# A minibinder against a Bacillaceae ABC transporter permease

The starting design, an 88-residue minibinder, laid its β-strands against strands and loops of an ABC transporter permease from Bacillaceae. All structures and outcomes described here were computed, not measured.

Target sequence: MGIRKECKCKSSAFRAVNTATSIPFPVANTFGRVLFSNEQFDLANEYNPATSTFVAKTAGIYFFTSAIIFRPNNLNVDYEVQLQFTVNGSAPDVEVDYTGFNAAIFNVVEVNDILRLNAGDRVEVIALSTTPGSILADSRVRFAGARFPSPTA

Starting binder: MKLKDLKIVFQNGYSIYFKDKEGNYLKLLIEEDTLYALISNADNKEEAIEIAKEIAKEYGLKGVFLIYKDKDGEFKIIYLTKEELFKQ

Co-folded model of the target and the binder:
């Protein structure tokens, strides 16, 4: 018997991108779902690309990251973009986590978080912009995550 | 980023979210005796580990999962025991 312990837990990690269709955000200051329909991998079959929803199969501590590229309809206005995760349809924090700036060629906004999830919890991505525009169809528009291994498992 | 320059943005028992005036952030989650720490930007790995040491001492923890964004913008994920935190 070897002294090296192997984790018997199924690995949990996924990555999806939006490369097919831009996502319109035609109404300022209104949250909308961000969709990532091109699944690159999903180790535990926890991500549904048709709905762009991650559903945890195992309780644990998870890391999530998402990024979008936002293009405003009007390139000559100052604007902000908010990007955040929801758990079961609700934001987990009191304040939004976001990055925003004027219109430029690279309007990248990123959110990262550590979330304690129960089995069955849904994680999705929502966005809001203070000016109308769209999220580009681009491989840099991504949603990914992983469960940390349990120190005791 | 300096731990002394961070203000608490959000706290709900197990989670603490710190942010400085420049938008750098630190997100903490404690589960049992393990700390899960996300650092938005660190000048280098050594800075991230020093922050992890301070936090682990404050909370008396057995280990830290450390997620940090290095100076090149890439996330790194490592696990540090108390012993490993003091090897550097």
């Amino acid at each position: 018997m070897g002294i090296r312990k192997e984790c018997k837990c199924k690995s949990s990690a996924f990555r999806a991108v939006n490369t097919a269709t831009s996502i319109p955000f035609p109404v300022a200051n209104t949250f909308g779902r961000v969709l990532f329909s091109n699944e690159q991998f999903d180790l535990a079959n926890e991500y549904n690309p048709a709905t762009s929803t991650f559903v945890a199969k195992t309780a644990g501590i998870y890391f999530f990251t998402s990024a979008i590229i936002f293009r405003p309809n009007n390139l000559n206005v100052d604007y902000e973009v908010q990007l955040q995760f929801t758990v079961n349809g609700s934001a987990p924090d009191v304040e939004v986590d976001y990055t925003g700036f004027n219109a430029a060629i690279f309007n990248v906004v990123e959110v990262n978080d550590i979330l304690r999830l129960n089995a069955g919890d849904r994680v999705e991505v929502i966005a809001l912009s203070t000016t109308p525009g769209s999220i580009l169809a681009d491989s840099r528009v991504r949603f990914a995550g992983a469960r940390f291994p349990s120190p005791t498992a | 980023m300096k731990l002394k320059d961070l203000k608490i943005v959000f706290q709900n028992g197990y989670s603490i979210y710190f942010k400085d005036k420049e938008g750098n952030y630190l997100k903490l989650l404690i589960e049992e005796d393990t700390l899960y720490a996300l650092i938005s930007n660190a000048d280098n790995k050594e800075e991230a580990i020093e922050i992890a040491k301070e936090i682990a001492k404050e909370y008396g923890l057995k280990g830290v999962f450390l997620i940090y964004k290095d100076k090149d913008g890439e996330f790194k994920i490592i696990y540090l025991t108390k012993e490993e935190l003091f090897k550097q």

The binder's Leu29, Tyr36, Leu38, Phe65, Ile67 and Phe75 covered a hydrophobic target surface that included Ile61, Phe63, Ile114 and Phe148. Around it, binder Lys27, Glu31 and Lys69 formed salt bridges with target Asp113, Arg116 and Glu110, respectively. Each trial edited the best binder so far, called the baseline.

## Trial 1

Leu29→Ile + Glu31→Asp was predicted to boost binding. On the binder's third strand, Ile29 still met target Ile114 and Leu115 and added Ile61. The shorter Asp31 kept the salt bridge to target Arg116 and also packed against it, while binder Lys27 gained a hydrogen bond to the backbone of target Ile114. A closer fit probably helped, though neither edit was tested alone. Both entered the baseline.

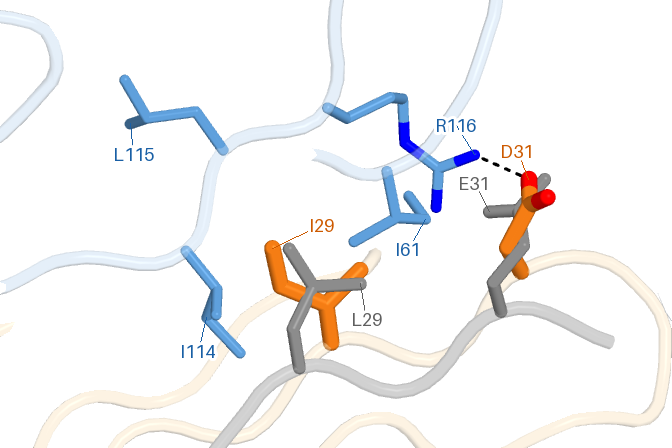
Leu29→Ile + Glu31→Asp is shown with old side chains in gray, new ones in orange, and target Ile61, Ile114, Leu115 and Arg116 in blue. Throughout, dashed lines are the polar contacts of just the one model drawn; a bond that most other predictions lack is treated as absent in the text.

## Trial 2

For Tyr14→Asn + Gly63→Ser, the computed call was no real difference. In a binder loop, Asn14 gave up most of the tyrosine's contact with target Arg116. Binder Ser63 grazed target Pro151, and binder Ile77 reached target Phe148. Losses and gains may have cancelled, and the baseline stood.

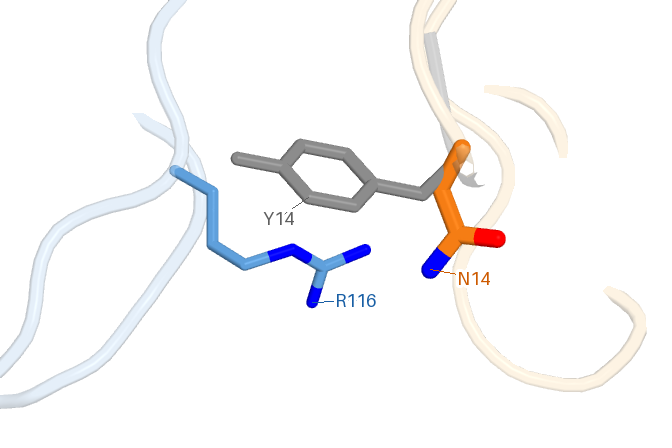
Tyr14→Asn is shown beside target Arg116.

## Trial 3

Carrying Ser15→Ala + Ile16→Asn + Ala37→Ser, the modelled complex appeared far less stable than the baseline and had no reliable arrangement. Of the three original strand residues, only Ala37 brushed the target, at Ile114, so contacts did not explain the loss. The added polarity may have disturbed the binder's own fold.

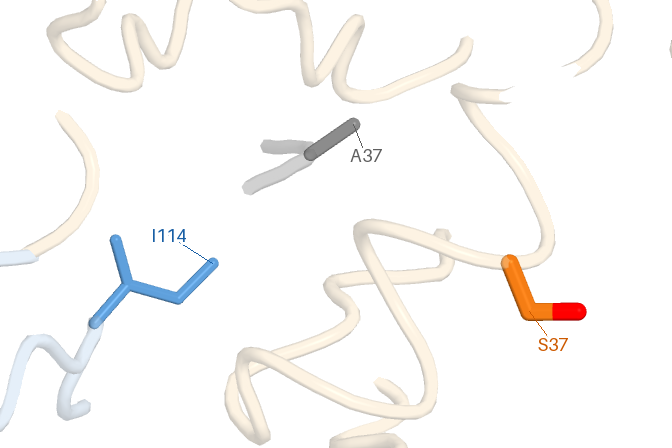
Ala37→Ser is shown near target Ile114, with the variant superimposed on the baseline pose.

## Trial 4

Given Phe10→Tyr + Lys27→Glu, the binder was expected to bind far worse. Lys27 had paired with target Asp93 and Asp113. Glutamate kept the hydrogen bond to the target backbone but set a negative charge beside both acids, probably turning attraction into repulsion. On the first strand, Tyr10 also lost the phenylalanine's contact with target Val94.

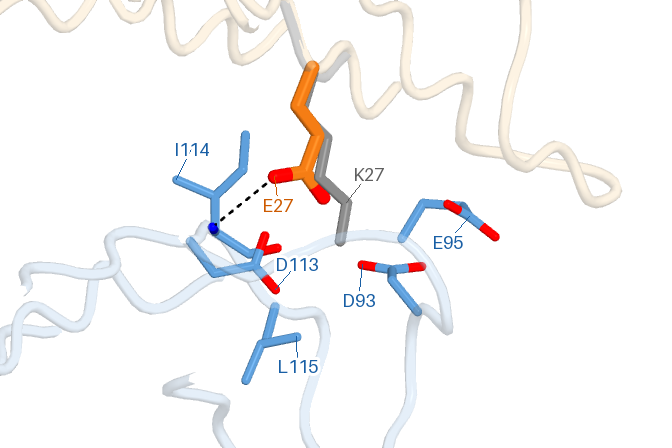
Lys27→Glu is shown among target Asp93, Glu95, Asp113, Ile114 and Leu115.

## Trial 5

The Phe10→Lys + Ile67→Trp variant's predicted grip was far looser than before. Lys10 abandoned target Asp93 and Val94 and only skimmed Glu95. On the fifth strand, Trp67 still met target Phe63 and Phe148, but the backbone hydrogen bond between binder Ile30 and target Arg116 disappeared. Either the missing ring or the added bulk could have unsettled the sheet.

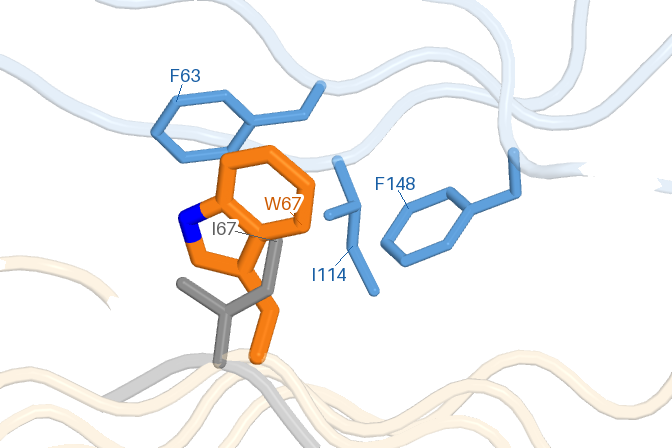
Ile67→Trp is shown with target Phe63, Ile114 and Phe148.

## Trial 6

In the presence of Ile29→Arg + Tyr79→Met, predicted binding was greatly diminished. Arg29 lost target Ile61 and Leu115 and lay against Arg116, while binder Lys27 lost both salt bridges. Position 79 made no lasting contact in either form, so a charge on the hydrophobic patch was the likelier cause.

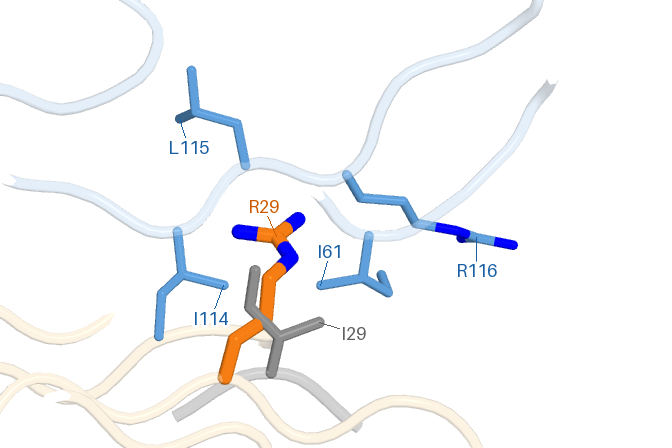
Ile29→Arg is shown with target Ile61, Ile114, Leu115 and Arg116.

## Trial 7

Ala37→Trp + Leu38→Asn was predicted to compromise binding severely. From the fourth strand, Leu38 had rested on target Phe63, Asn112, Asp113 and Ile114. Polar asparagine hardly reached this surface, and Trp37, despite its size, only brushed target Ile114. Lost nonpolar packing plausibly contributed, although the tryptophan may also have strained the binder.

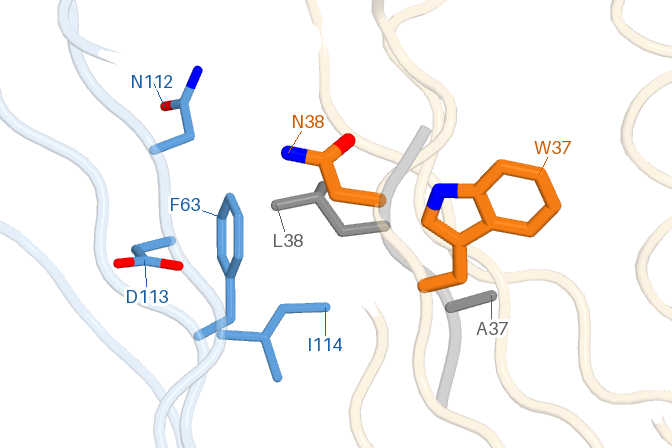
Ala37→Trp + Leu38→Asn is shown with target Phe63, Asn112, Asp113 and Ile114.

## Trial 8

For Tyr36→Ala + Phe75→Ala + Tyr79→Arg, the computed call was far worse. Tyr36 had covered target Ile61 and Phe148, and Phe75 had covered target Phe63 and Asn112. The alanines made only glancing contact, Arg79 found no steady partner, and the binder shifted. Together, the two rings had probably helped to seat the sheet.

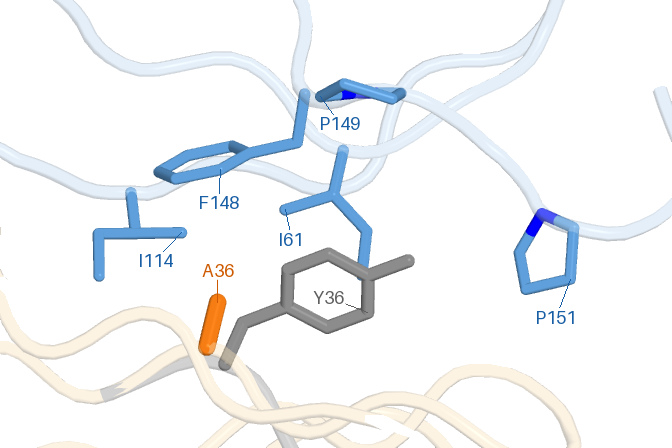
Tyr36→Ala is shown with target Ile61, Ile114, Phe148, Pro149 and Pro151.

## Trial 9

Carrying Phe10→Leu + Ile29→Ser + Phe65→Met, the modelled complex appeared much less stable, and the binder could not be placed with confidence. The edits removed one ring from target Asp93 and Val94, removed another from target Phe148 and Pro149, and made position 29 small and polar. Any of these could have cost packing.

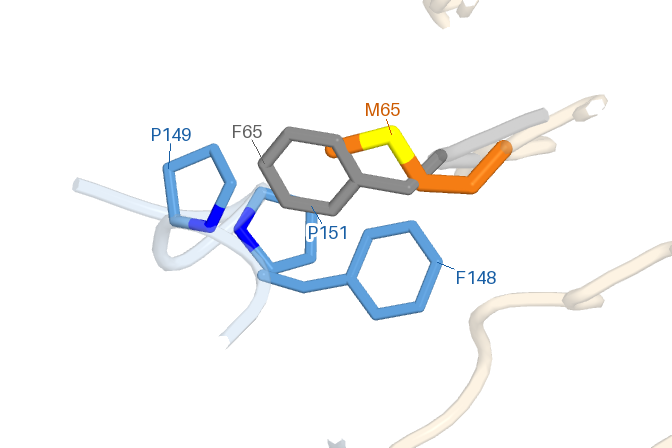
Phe65→Met is shown with target Phe148, Pro149 and Pro151.

## Trial 10

Given Ile29→Ala + Lys62→Thr, the binder was expected to bind far worse, and no dependable pose emerged. Lys62, in a loop, had scarcely met target Ala153. Suspicion fell more on Ala29, whose methyl group seemed too small to span target Ile61, Ile114 and Leu115.

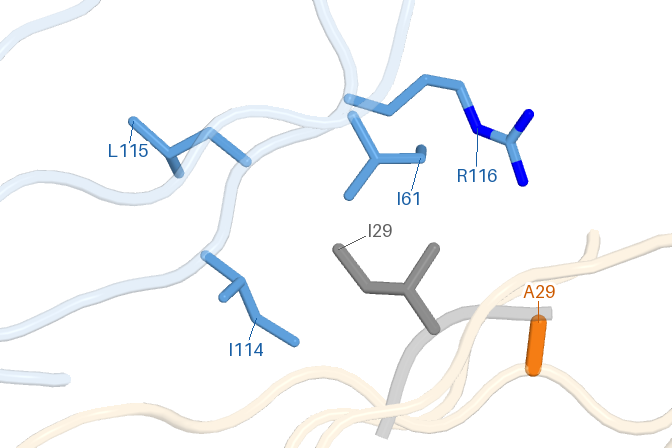
Ile29→Ala is overlaid on the baseline pose beside target Ile61, Ile114, Leu115 and Arg116.

## Trial 11

The Tyr17→Phe + Tyr25→Phe + Tyr36→Asn variant's predicted grip was much looser. Residue 17 moved from target Glu95 to Val94. Phe25 lacked the hydroxyl that had bonded to target Asn112, and Asn36 lost target Ile61 and Phe148. Binder Ile30 also lost its backbone bond to target Arg116, so both polar and nonpolar losses may have mattered.

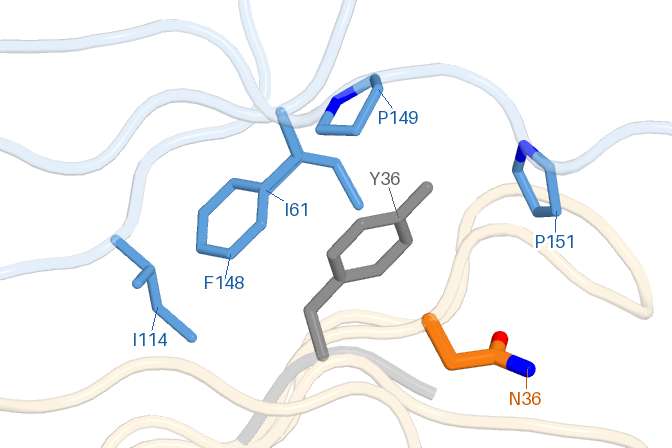
Tyr36→Asn is shown with target Ile61, Ile114, Phe148, Pro149 and Pro151.

## Trial 12

With Lys19→Arg + Asp31→Ser + Leu38→Gly, modelled binding was sharply diminished. Arg19 gained a salt bridge to target Asp97, while Ser31 held target Arg116 by a hydrogen bond in place of a salt bridge. Gly38, having no side chain, surrendered nearly all the leucine's packing. The new ion pair apparently could not offset these losses.

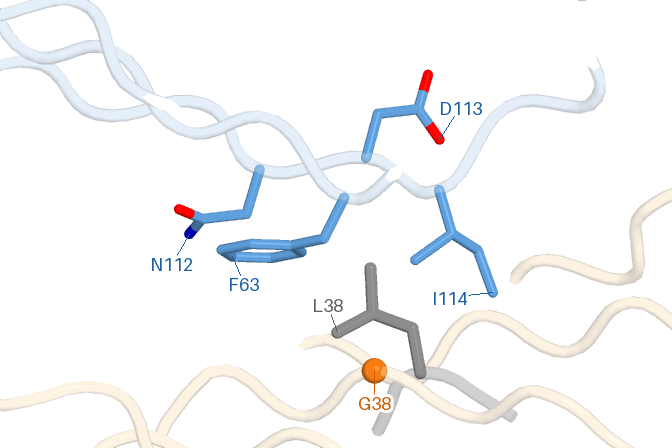
Leu38→Gly is shown with target Phe63, Asn112, Asp113 and Ile114.

## Trial 13

Val9→Glu + Ala37→Ser + Lys62→Thr was predicted to compromise binding heavily. The original residues had only brushed the target, and their replacements made no lasting contact. Yet the binder moved, and its Phe10, Tyr14 and Tyr17 lost target Asp93, Arg116 and Glu95, respectively. Contacts at the edited sites did not explain the shift.

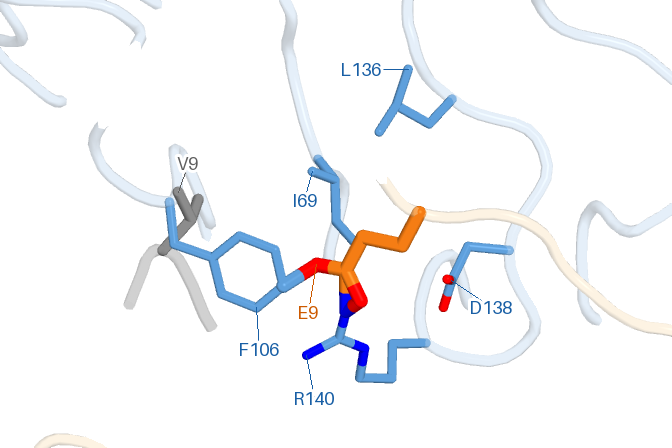
Val9→Glu is shown with target Ile69, Phe106, Leu136, Asp138 and Arg140, with the old binder superimposed on the new pose.

## Trial 14

For Ser15→Ala + Lys62→Thr + Gly63→Ser, the computed call was better, and all three edits joined the baseline. On the fifth strand, Ser63 packed against target Pro151 as binder Thr34 left it, and binder Ile77 gained target Phe148. Neither Ala15 nor Thr62 held the target. Gly63→Ser had brought no net gain in trial 2, and the other edits had appeared in much poorer variants, so the result seemed to depend on the combination.

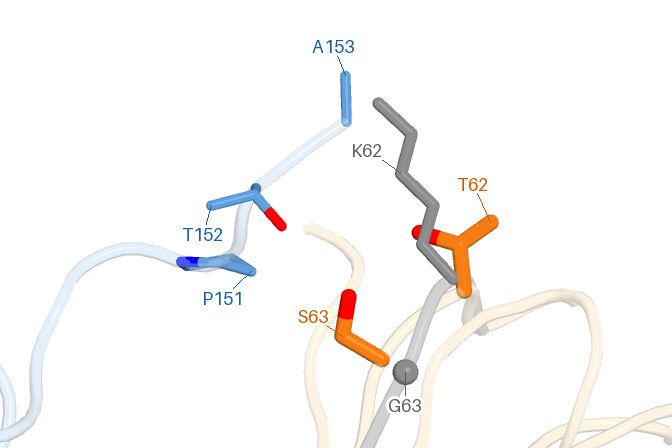
Lys62→Thr + Gly63→Ser is shown with target Pro151, Thr152 and Ala153.

## Trial 15

Carrying Tyr25→Lys + Ser63→Val + Phe65→Ile, the modelled complex appeared less stable than the new baseline. Lys25 exchanged a hydrogen bond with target Asn112 for a salt bridge to target Glu95. Val63 left target Pro151, Ile65 kept only target Phe148, and binder Tyr79 lost its hydrogen bonds to target Thr152. Poorer coverage of the target's proline-rich tail probably outweighed the new bridge.

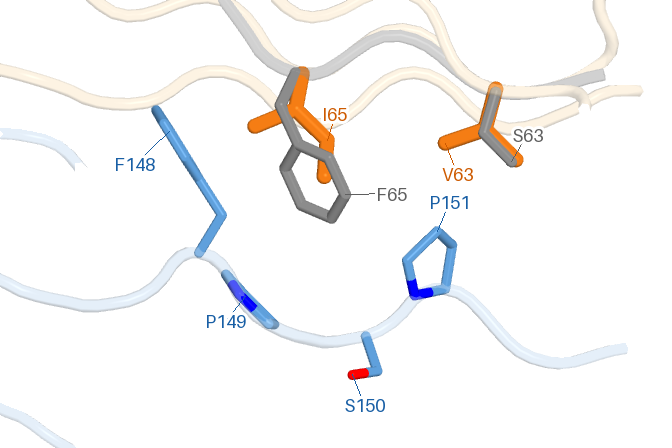
Ser63→Val + Phe65→Ile is shown with target Phe148, Pro149, Ser150 and Pro151.

## Trial 16

Given Phe10→Tyr + Lys27→Arg + Tyr36→Leu, the binder was expected to bind far worse, and its placement was uncertain. Arg27 preserved the charge that had suited target Asp93 and Asp113, and Leu36 remained hydrophobic. Shape may therefore have mattered as well as chemical class, though no single edit could be blamed.

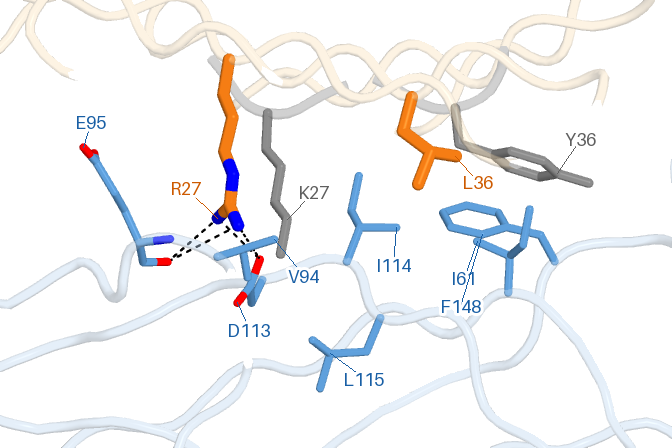
Lys27→Arg + Tyr36→Leu is shown with target residues including Ile61, Asp113, Ile114 and Phe148.

## Trial 17

The Phe10→Leu + Tyr36→Glu variant's predicted grip was far looser, with no trustworthy pose. A carboxylate would be a poor partner for target Ile61 and Phe148, where the tyrosine had rested. Removing the ring beside target Asp93 and Val94 may have added to the loss.

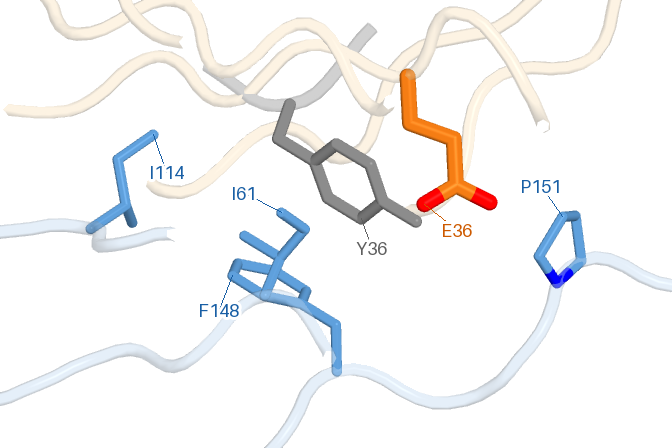
Tyr36→Glu is overlaid on the baseline pose beside target Ile61, Ile114, Phe148 and Pro151.

## The final design and the target's preferences

The best design came from trial 14 and carried Ser15→Ala + Leu29→Ile + Glu31→Asp + Lys62→Thr + Gly63→Ser. It was predicted to bind far better than the starting design, through a confidently modelled interface.

Final binder: MKLKDLKIVFQNGYAIYFKDKEGNYLKLIIDEDTLYALISNADNKEEAIEIAKEIAKEYGLTSVFLIYKDKDGEFKIIYLTKEELFKQ

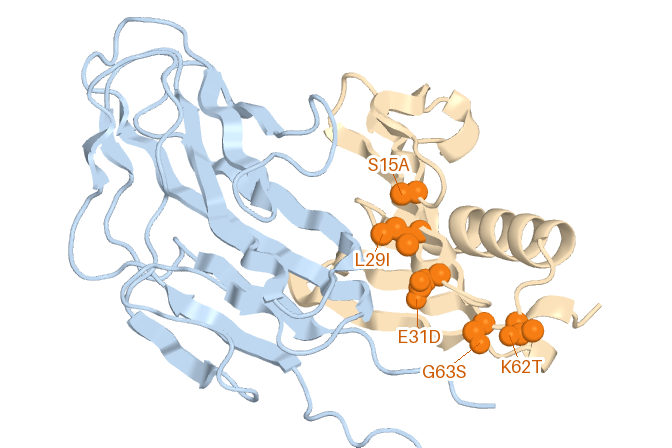
The final complex is shown with the target in pale blue, the binder in pale orange, and side chains changed from the start as orange spheres.

Because edits always came in groups, preferences at single positions remained inferences. The predictions favored a hydrophobic center on the binder: Ile29 and Leu38 around target Ile114, an aromatic Tyr36 over target Ile61 and Phe148, and Ile67 and Phe75 against target Phe63. On the flanks, they favored binder Phe10 beside target Asp93 and Val94, and a small Ser63 with an aromatic Phe65 along the target's prolines. The preferred polar partners were binder Lys27 for target Asp93 and Asp113, binder Asp31 for target Arg116, and binder Tyr25 for target Asn112.

The predictions disfavored small, polar or charged replacements at binder positions 29, 36 and 38, an acid at 27, and the loss of rings at 10, 65 and 75. New salt bridges elsewhere did not rescue variants that gave up this packing.